Designing a minibinder for a DUF1428 protein

The target is a DUF1428 domain-containing protein from Alphaproteobacteria.

Target sequence: MSYVNDSVTPVPSDARDAYVASAKQAWALLAEYGALEISENWGDKVPSGQHTDFLRAVDLRDDETIVFSWVRWPDRDTAERCEAAMQNDHRFGALPMPFDGTRMIYGGFTNLFTARADDTPPR

Starting binder sequence: GREELRKLAEELRKLVDSKDLPPMVGIQFKQMALKAELLVEAKEAGDEEEAAEFFDLFMKAADRVKDYPDKDLRKARRRLRRAAKKVNG

Predicted complex (target, then binder):
């Protein structure tokens, strides 16, 4: 079963290009460790909620935008090896971080279901 | 010197492991310790270009966590940063 790391990042609204550039550099390393997919998604309509929301989850500031991201791995063990590498491979520490990483949240998730529009069964 | 920098890097790792930190915070502190060790290794090998590179990366990692609100980690960061500057010259 595939495995996904999801994250929510508060990124300065004027740092979108720098964020994307950094994510592309990160992808090269993630792909080396066996990642299958990365997706970086810039907040557009991210509503506040009654109990909680994306904004509160990262203590979003007025000049920041939510970025919702994921990395897909073939399995949990591969994702865990990369997480360990983030502590021990200096190249991860060399990546630009045009955002406050201390407010970023993330976790690991077992994929329960994935469908693509082009997977329509034959008639 | 160099031996002090190594000891402080190891102490930082142990301190990080003893706390329940957000994962990205723990990673940044451990990257700081790793860069300090790589700086010492580069200096011992006489590779001044590599040492300068690792020192710059060390300083960036230290800056990323300078305001994290934990008294023990702030103190450990300051000690390690001071020792790294002495080793770098």
């Amino acid at each position: 079963m595939s495995y996904v790391n999801d994250s929510v990042t508060p990124v300065p609204s004027d740092a979108r290009d720098a964020y994307v550039a950094s994510a592309k550099q990160a992808w090269a390393l993630l792909a080396e460790y066996g990642a299958l997919e990365i997706s970086e998604n810039w907040g557009d309509k991210v509503p506040s909620g009654q109990h909680t929301d994306f904004l509160r989850a990262v203590d979003l500031r007025d000049d920041e935008t939510i970025v919702f991201s994921w990395v897909r791995w073939p399995d949990r063990d591969t994702a865990e090896r990369c997480e360990a590498a983030m502590q021990n491979d200096h190249r991860f520490g060399a990546l630009p971080m045009p955002f406050d990483g201390t407010r970023m949240i993330y976790g690991g998730f077992t994929n329960l279901f994935t469908a693509r529009a082009d997977d329509t069964p034959p008639r | 010197g160099r031996e002090e920098l190594r000891k402080l890097a190891e102490e930082l790792r142990k301190l990080v492991d003893s706390k329940d930190l957000p994962p990205m915070v723990g990673i940044q502190f451990k990257q700081m310790a790793l860069k300090a060790e790589l700086l010492v290794e580069a200096k011992e090998a006489g590779d001044e270009e590599e040492a300068a590179e690792f020192f710059d990366l060390f300083m960036k990692a230290a800056d990323r966590v300078k305001d994290y609100p934990d008294k023990d980690l702030r103190k450990a960061r300051r000690r390690l940063r001071r020792a790294a500057k002495k080793v770098n010259g």

All structures and outcomes here are predictions from a structural model, plausible but untested by experiment.

The starting binder is our first template, the best design so far on which mutations are made. Its Q28, in helix 2, only grazes target M97. Does Q28I make the association less stable?

Result: Yes, the predicted association is less stable, and the template stays. The binder has no reliable modelled placement, so the cause is unclear.

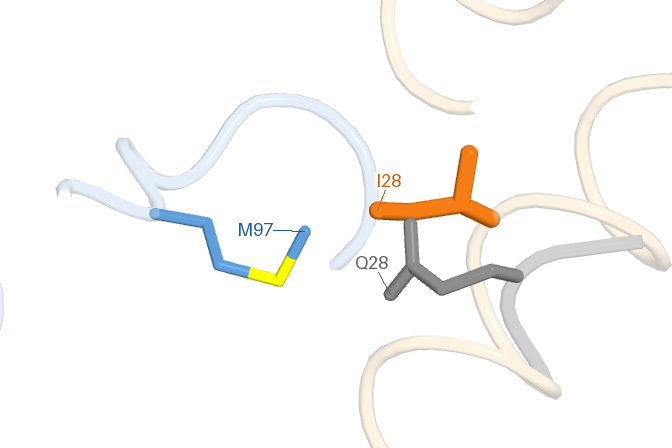
Q28I near target M97, with the old side chain gray, the new one orange and the target residue blue. Only one of the repeated predictions is pictured each time, with dashes for its possible hydrogen bonds; the discussion ignores those that don't recur across predictions.

Binder K35, in helix 2, rests against target H90. Is binding enhanced by K35E?

Result: Yes, predicted binding is enhanced, and this variant becomes the template. Glutamate only brushes H90, and binder M24 loses contact with target Y106. The contacts do not explain the gain, though removing a positive charge may help.

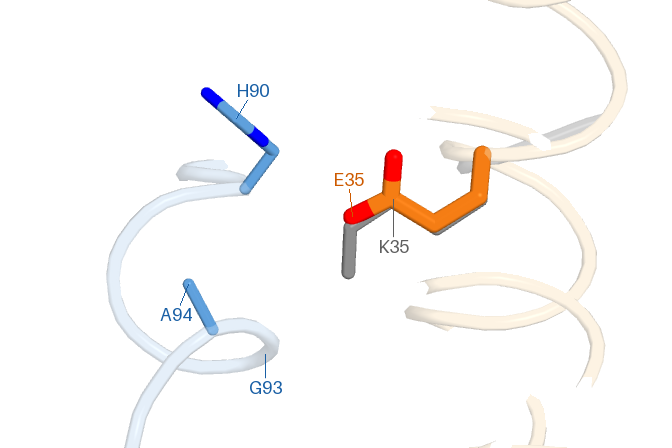
K35E beside target H90, G93 and A94.

Binder K30, in helix 2, lies against target Q87 and hydrogen-bonds to it. What does K30R do to the strength of the complex?

Result: It greatly weakens the predicted complex, leaving no dependable bound arrangement. The charge is unchanged, so arginine's broader tip may fit poorly against Q87.

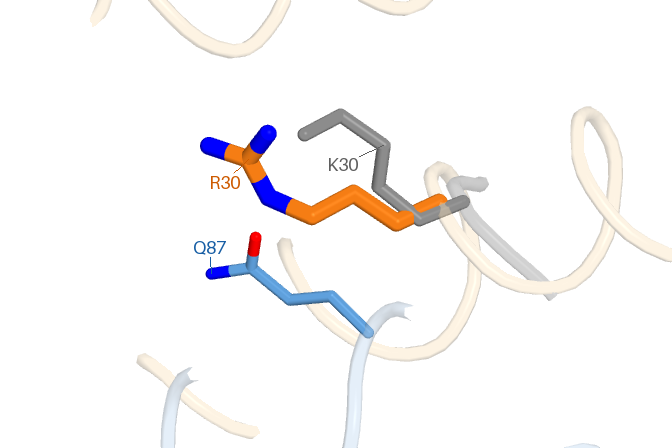
K30R beside target Q87.

In helix 3, binder L57 contacts target A94. Would L57F give us a better binder?

Result: No, it is predicted to be worse. Phenylalanine keeps A94 and also reaches target H90, but its rigid ring may suit this space less well than leucine does.

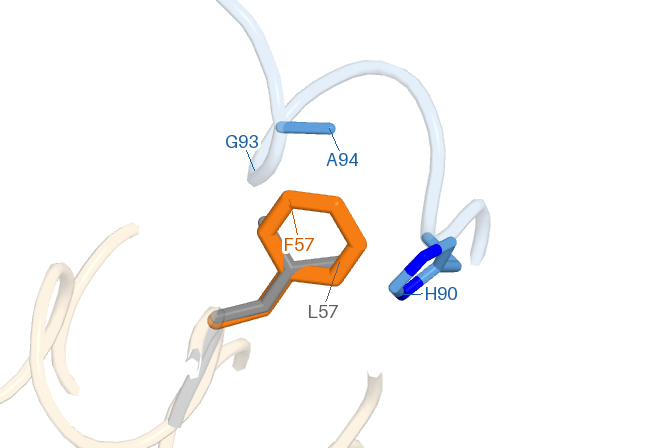
L57F with target H90, G93 and A94.

L57K puts a charge in place of that same leucine against target A94. Could it boost affinity?

Result: No, predicted affinity falls sharply, and the binder cannot be placed with confidence. A likely reason is the cost of pulling a charged group out of water to face alanine's methyl group.

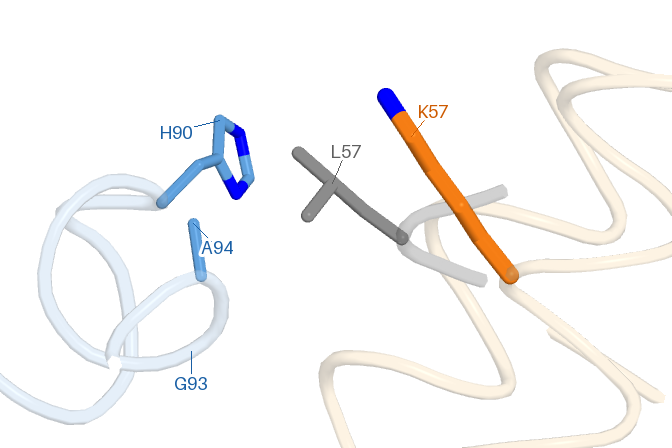
L57K with target H90, G93 and A94.

K30T shortens the binder side chain that hydrogen-bonds to target Q87. Does it make the association less stable?

Result: Yes, the modelled association is less stable. Threonine touches Q87 without the hydrogen bond, and a new bond from binder R13 to the Q87 backbone does not make up the difference. Since arginine also loses, lysine's reach and compact tip both seem to matter.

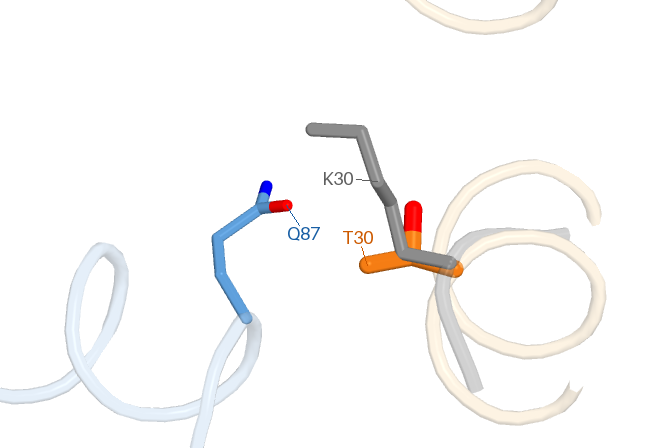
K30T beside target Q87.

Binder E53, in helix 3, scarcely reaches target H90. Is binding enhanced by E53A?

Result: No, predicted binding is essentially unaltered, and E53 stays. Alanine makes no lasting target contact, which suggests that the glutamate contributes little.

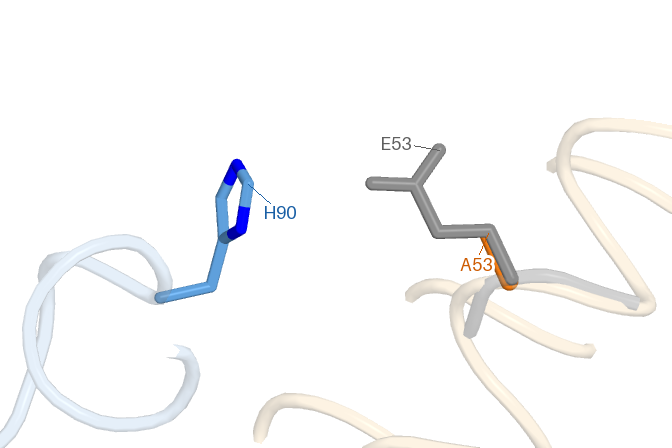
E53A near target H90.

Binder P23, in helix 2, sits against target Y106. What does P23F do to the strength of the complex?

Result: It greatly strengthens the predicted complex, and F23 joins E35 in the template. The ring keeps Y106 and adds target E83 and M86, probably burying nonpolar surface that proline cannot reach.

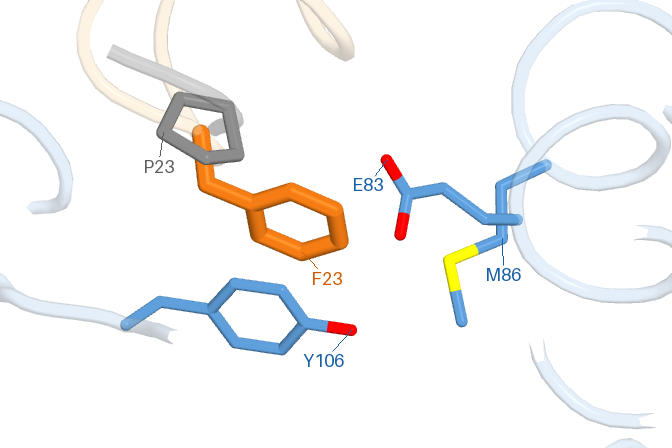
P23F among target E83, M86 and Y106.

Binder F23 now touches those three residues, while R64, in helix 3, leans on target M97 and hydrogen-bonds to the backbone of target G93 and L95. Would F23P/R64K give us a better binder?

Result: No, it is predicted to be far worse, with no reliable bound position. Losing the ring probably hurts, but this variant cannot separate the two mutations.

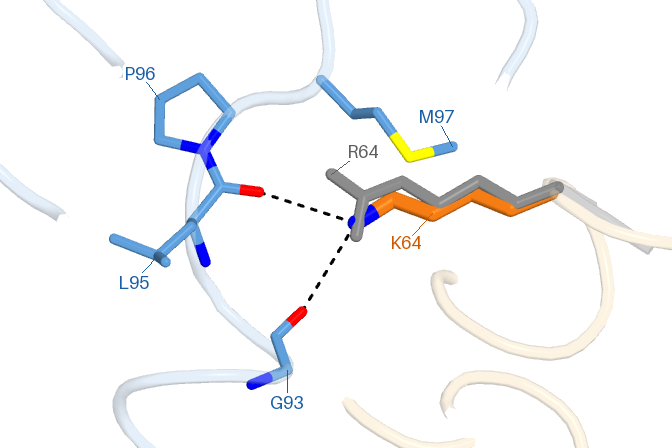
R64K, from F23P/R64K, with target G93, L95, P96 and M97.

R64Y puts an aromatic ring where the binder's arginine meets target G93, L95 and M97. Could it boost affinity?

Result: No, predicted affinity drops. Tyrosine touches target M97 and G101 and hydrogen-bonds to the backbone of F99 and G101. Binder K60 takes over the G93 and L95 bonds, and binder Q28 settles against M97. These added contacts leave the loss unexplained.

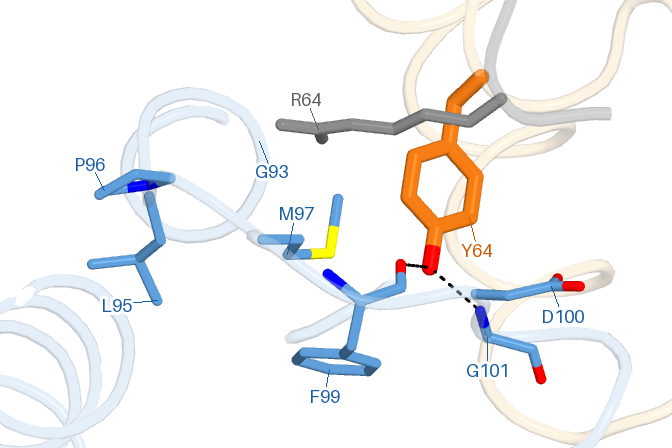
R64Y with target G93, L95, M97, F99 and G101.

In helix 2, binder L34 lies against target N88, D89 and H90, while binder E35 skims H90. Does L34A/E35F make the association less stable?

Result: Yes, it is predicted to be much less stable, and no trustworthy arrangement emerges. Lost leucine packing, the bulky new ring, or both could be responsible.

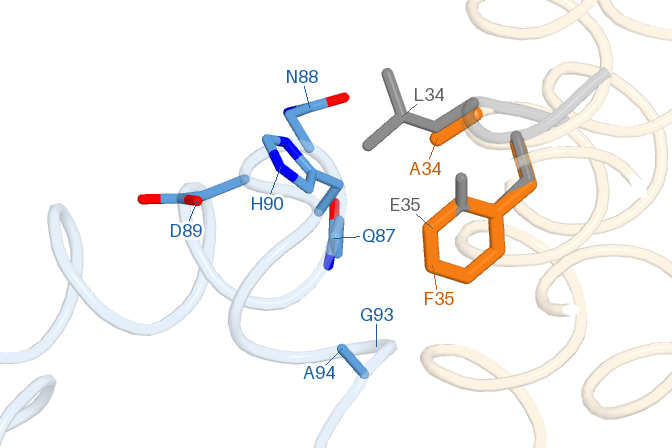
L34A/E35F with target Q87, N88, D89, H90, G93 and A94.

Take R64K alone, which keeps a positive charge where the binder meets target G93, L95 and M97. Is binding enhanced?

Result: No, predicted binding is diminished. Lysine retains M97 and the L95 bond but loses the G93 bond, perhaps because one amino group cannot span both sites. The larger loss with F23P/R64K again points to the value of F23.

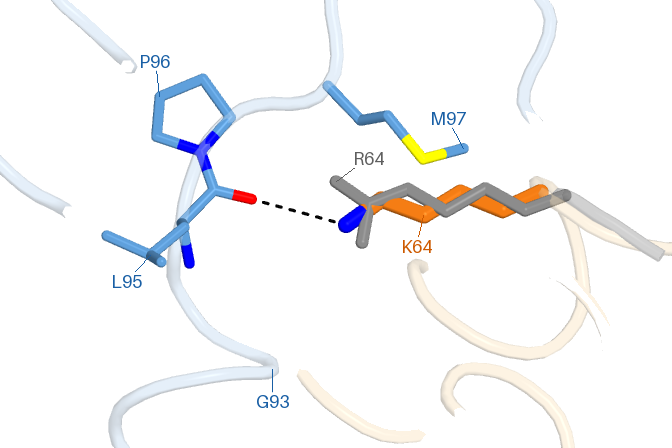
R64K with target G93, L95, P96 and M97.

In helix 2, binder G26 has no lasting target contact, and Q28 grazes target M97. What does G26R/Q28I do to the strength of the complex?

Result: It strengthens the predicted complex, and both mutations enter the template. Binder R26 and I27 gain contact with target Q87, and I28 rests on M97. Meanwhile binder L34 loses target D89, and binder R64 loses its bond to target L95. Extra packing or a steadier helix without glycine may help. Q28I alone hurts the starting binder, but the template has changed and G26R is untested alone, so neither earns sole credit.

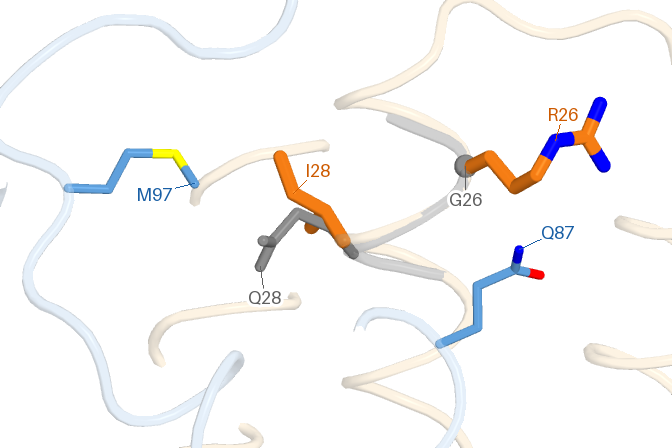
G26R/Q28I with target Q87 and M97.

In this template, binder L57 contacts target A94, and binder R64 contacts target M97. Would L57I/R64D give us a better binder?

Result: No, it is predicted to be equivalent, and the template stays. Isoleucine touches target G93 and A94, aspartate keeps M97, and binder E35 now lies against target H90 and hydrogen-bonds to it. Arginine may matter less once its backbone bonds are gone, or the two mutations may offset each other.

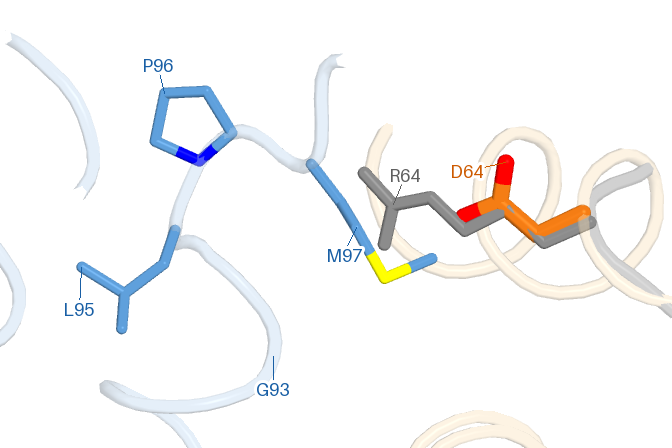
R64D, from L57I/R64D, with target G93, L95, P96 and M97.

The template's E35 makes only glancing contact with target G93. Could E35L boost affinity?

Result: No, predicted affinity stays level, and E35 remains. Leucine brushes target H90. Binder L34 and R64 recover their contacts with target D89 and L95, respectively, while binder R26 loses target Q87. The tie suggests that a negative charge is not essential here.

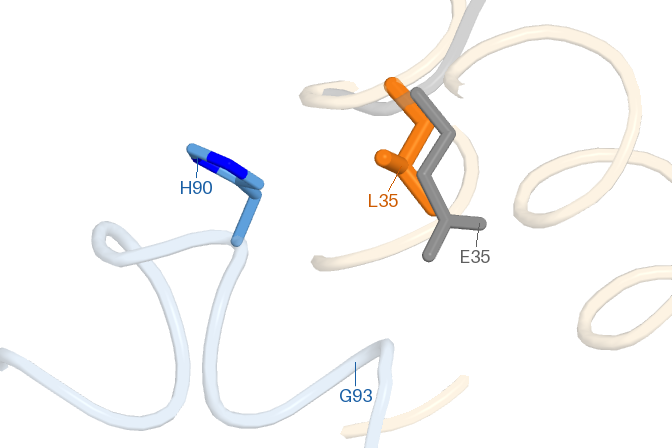
E35L near target H90 and G93.

Binder V65, in helix 3, lightly touches target T102. Does V65P make the association less stable?

Result: Yes, the computed association is less stable. Proline keeps that light touch, and binder R64 regains its bond to the backbone of target L95. The likely cost lies within the binder, since proline interrupts a helix's hydrogen bonding.

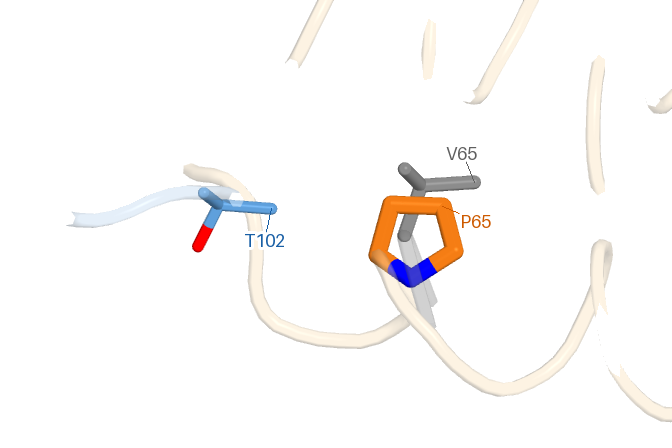
V65P near target T102.

The best design overall carries P23F/G26R/Q28I/K35E. It is predicted to bind far better than the starting binder, with a confidently modelled interface.

Final binder sequence: GREELRKLAEELRKLVDSKDLPFMVRIIFKQMALEAELLVEAKEAGDEEEAAEFFDLFMKAADRVKDYPDKDLRKARRRLRRAAKKVNG

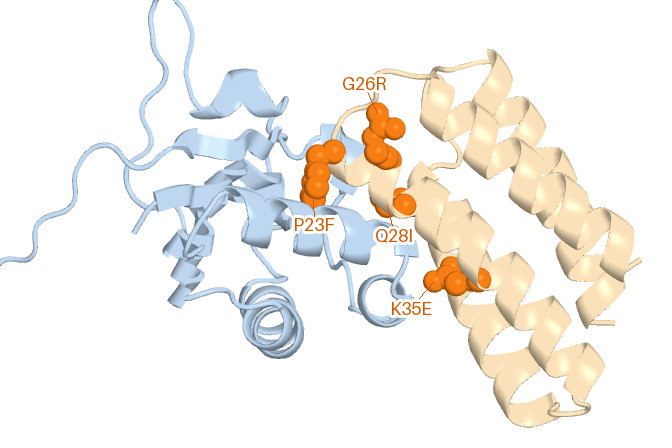
The final complex, with the target pale blue, the binder pale orange and the side chains from P23F/G26R/Q28I/K35E as orange spheres.

What, then, does this target want? The predictions favor an interface carried mainly by binder helix 2, with phenylalanine at 23 against target E83, M86 and Y106, and lysine at 30 hydrogen-bonded to target Q87. They favor R26 and I28 as a pair, and glutamate over lysine at 35, where leucine does about as well as glutamate. In helix 3, they favor a medium-sized aliphatic residue at 57 against target A94. Arginine at 64 beats lysine and tyrosine when it bonds to the target backbone, although L57I/R64D is tolerated in the final template.

The modelled interface also includes binder Q31, bonded to the backbone of target M86, D89 and G93, and nonpolar packing from binder M24, V25, I27, L34, L38 and F54, none of them mutated alone. The predictions argue against arginine or threonine at 30, lysine or phenylalanine at 57, the L34A/E35F pair and proline at 65, and against assuming that more contacts make a better binder.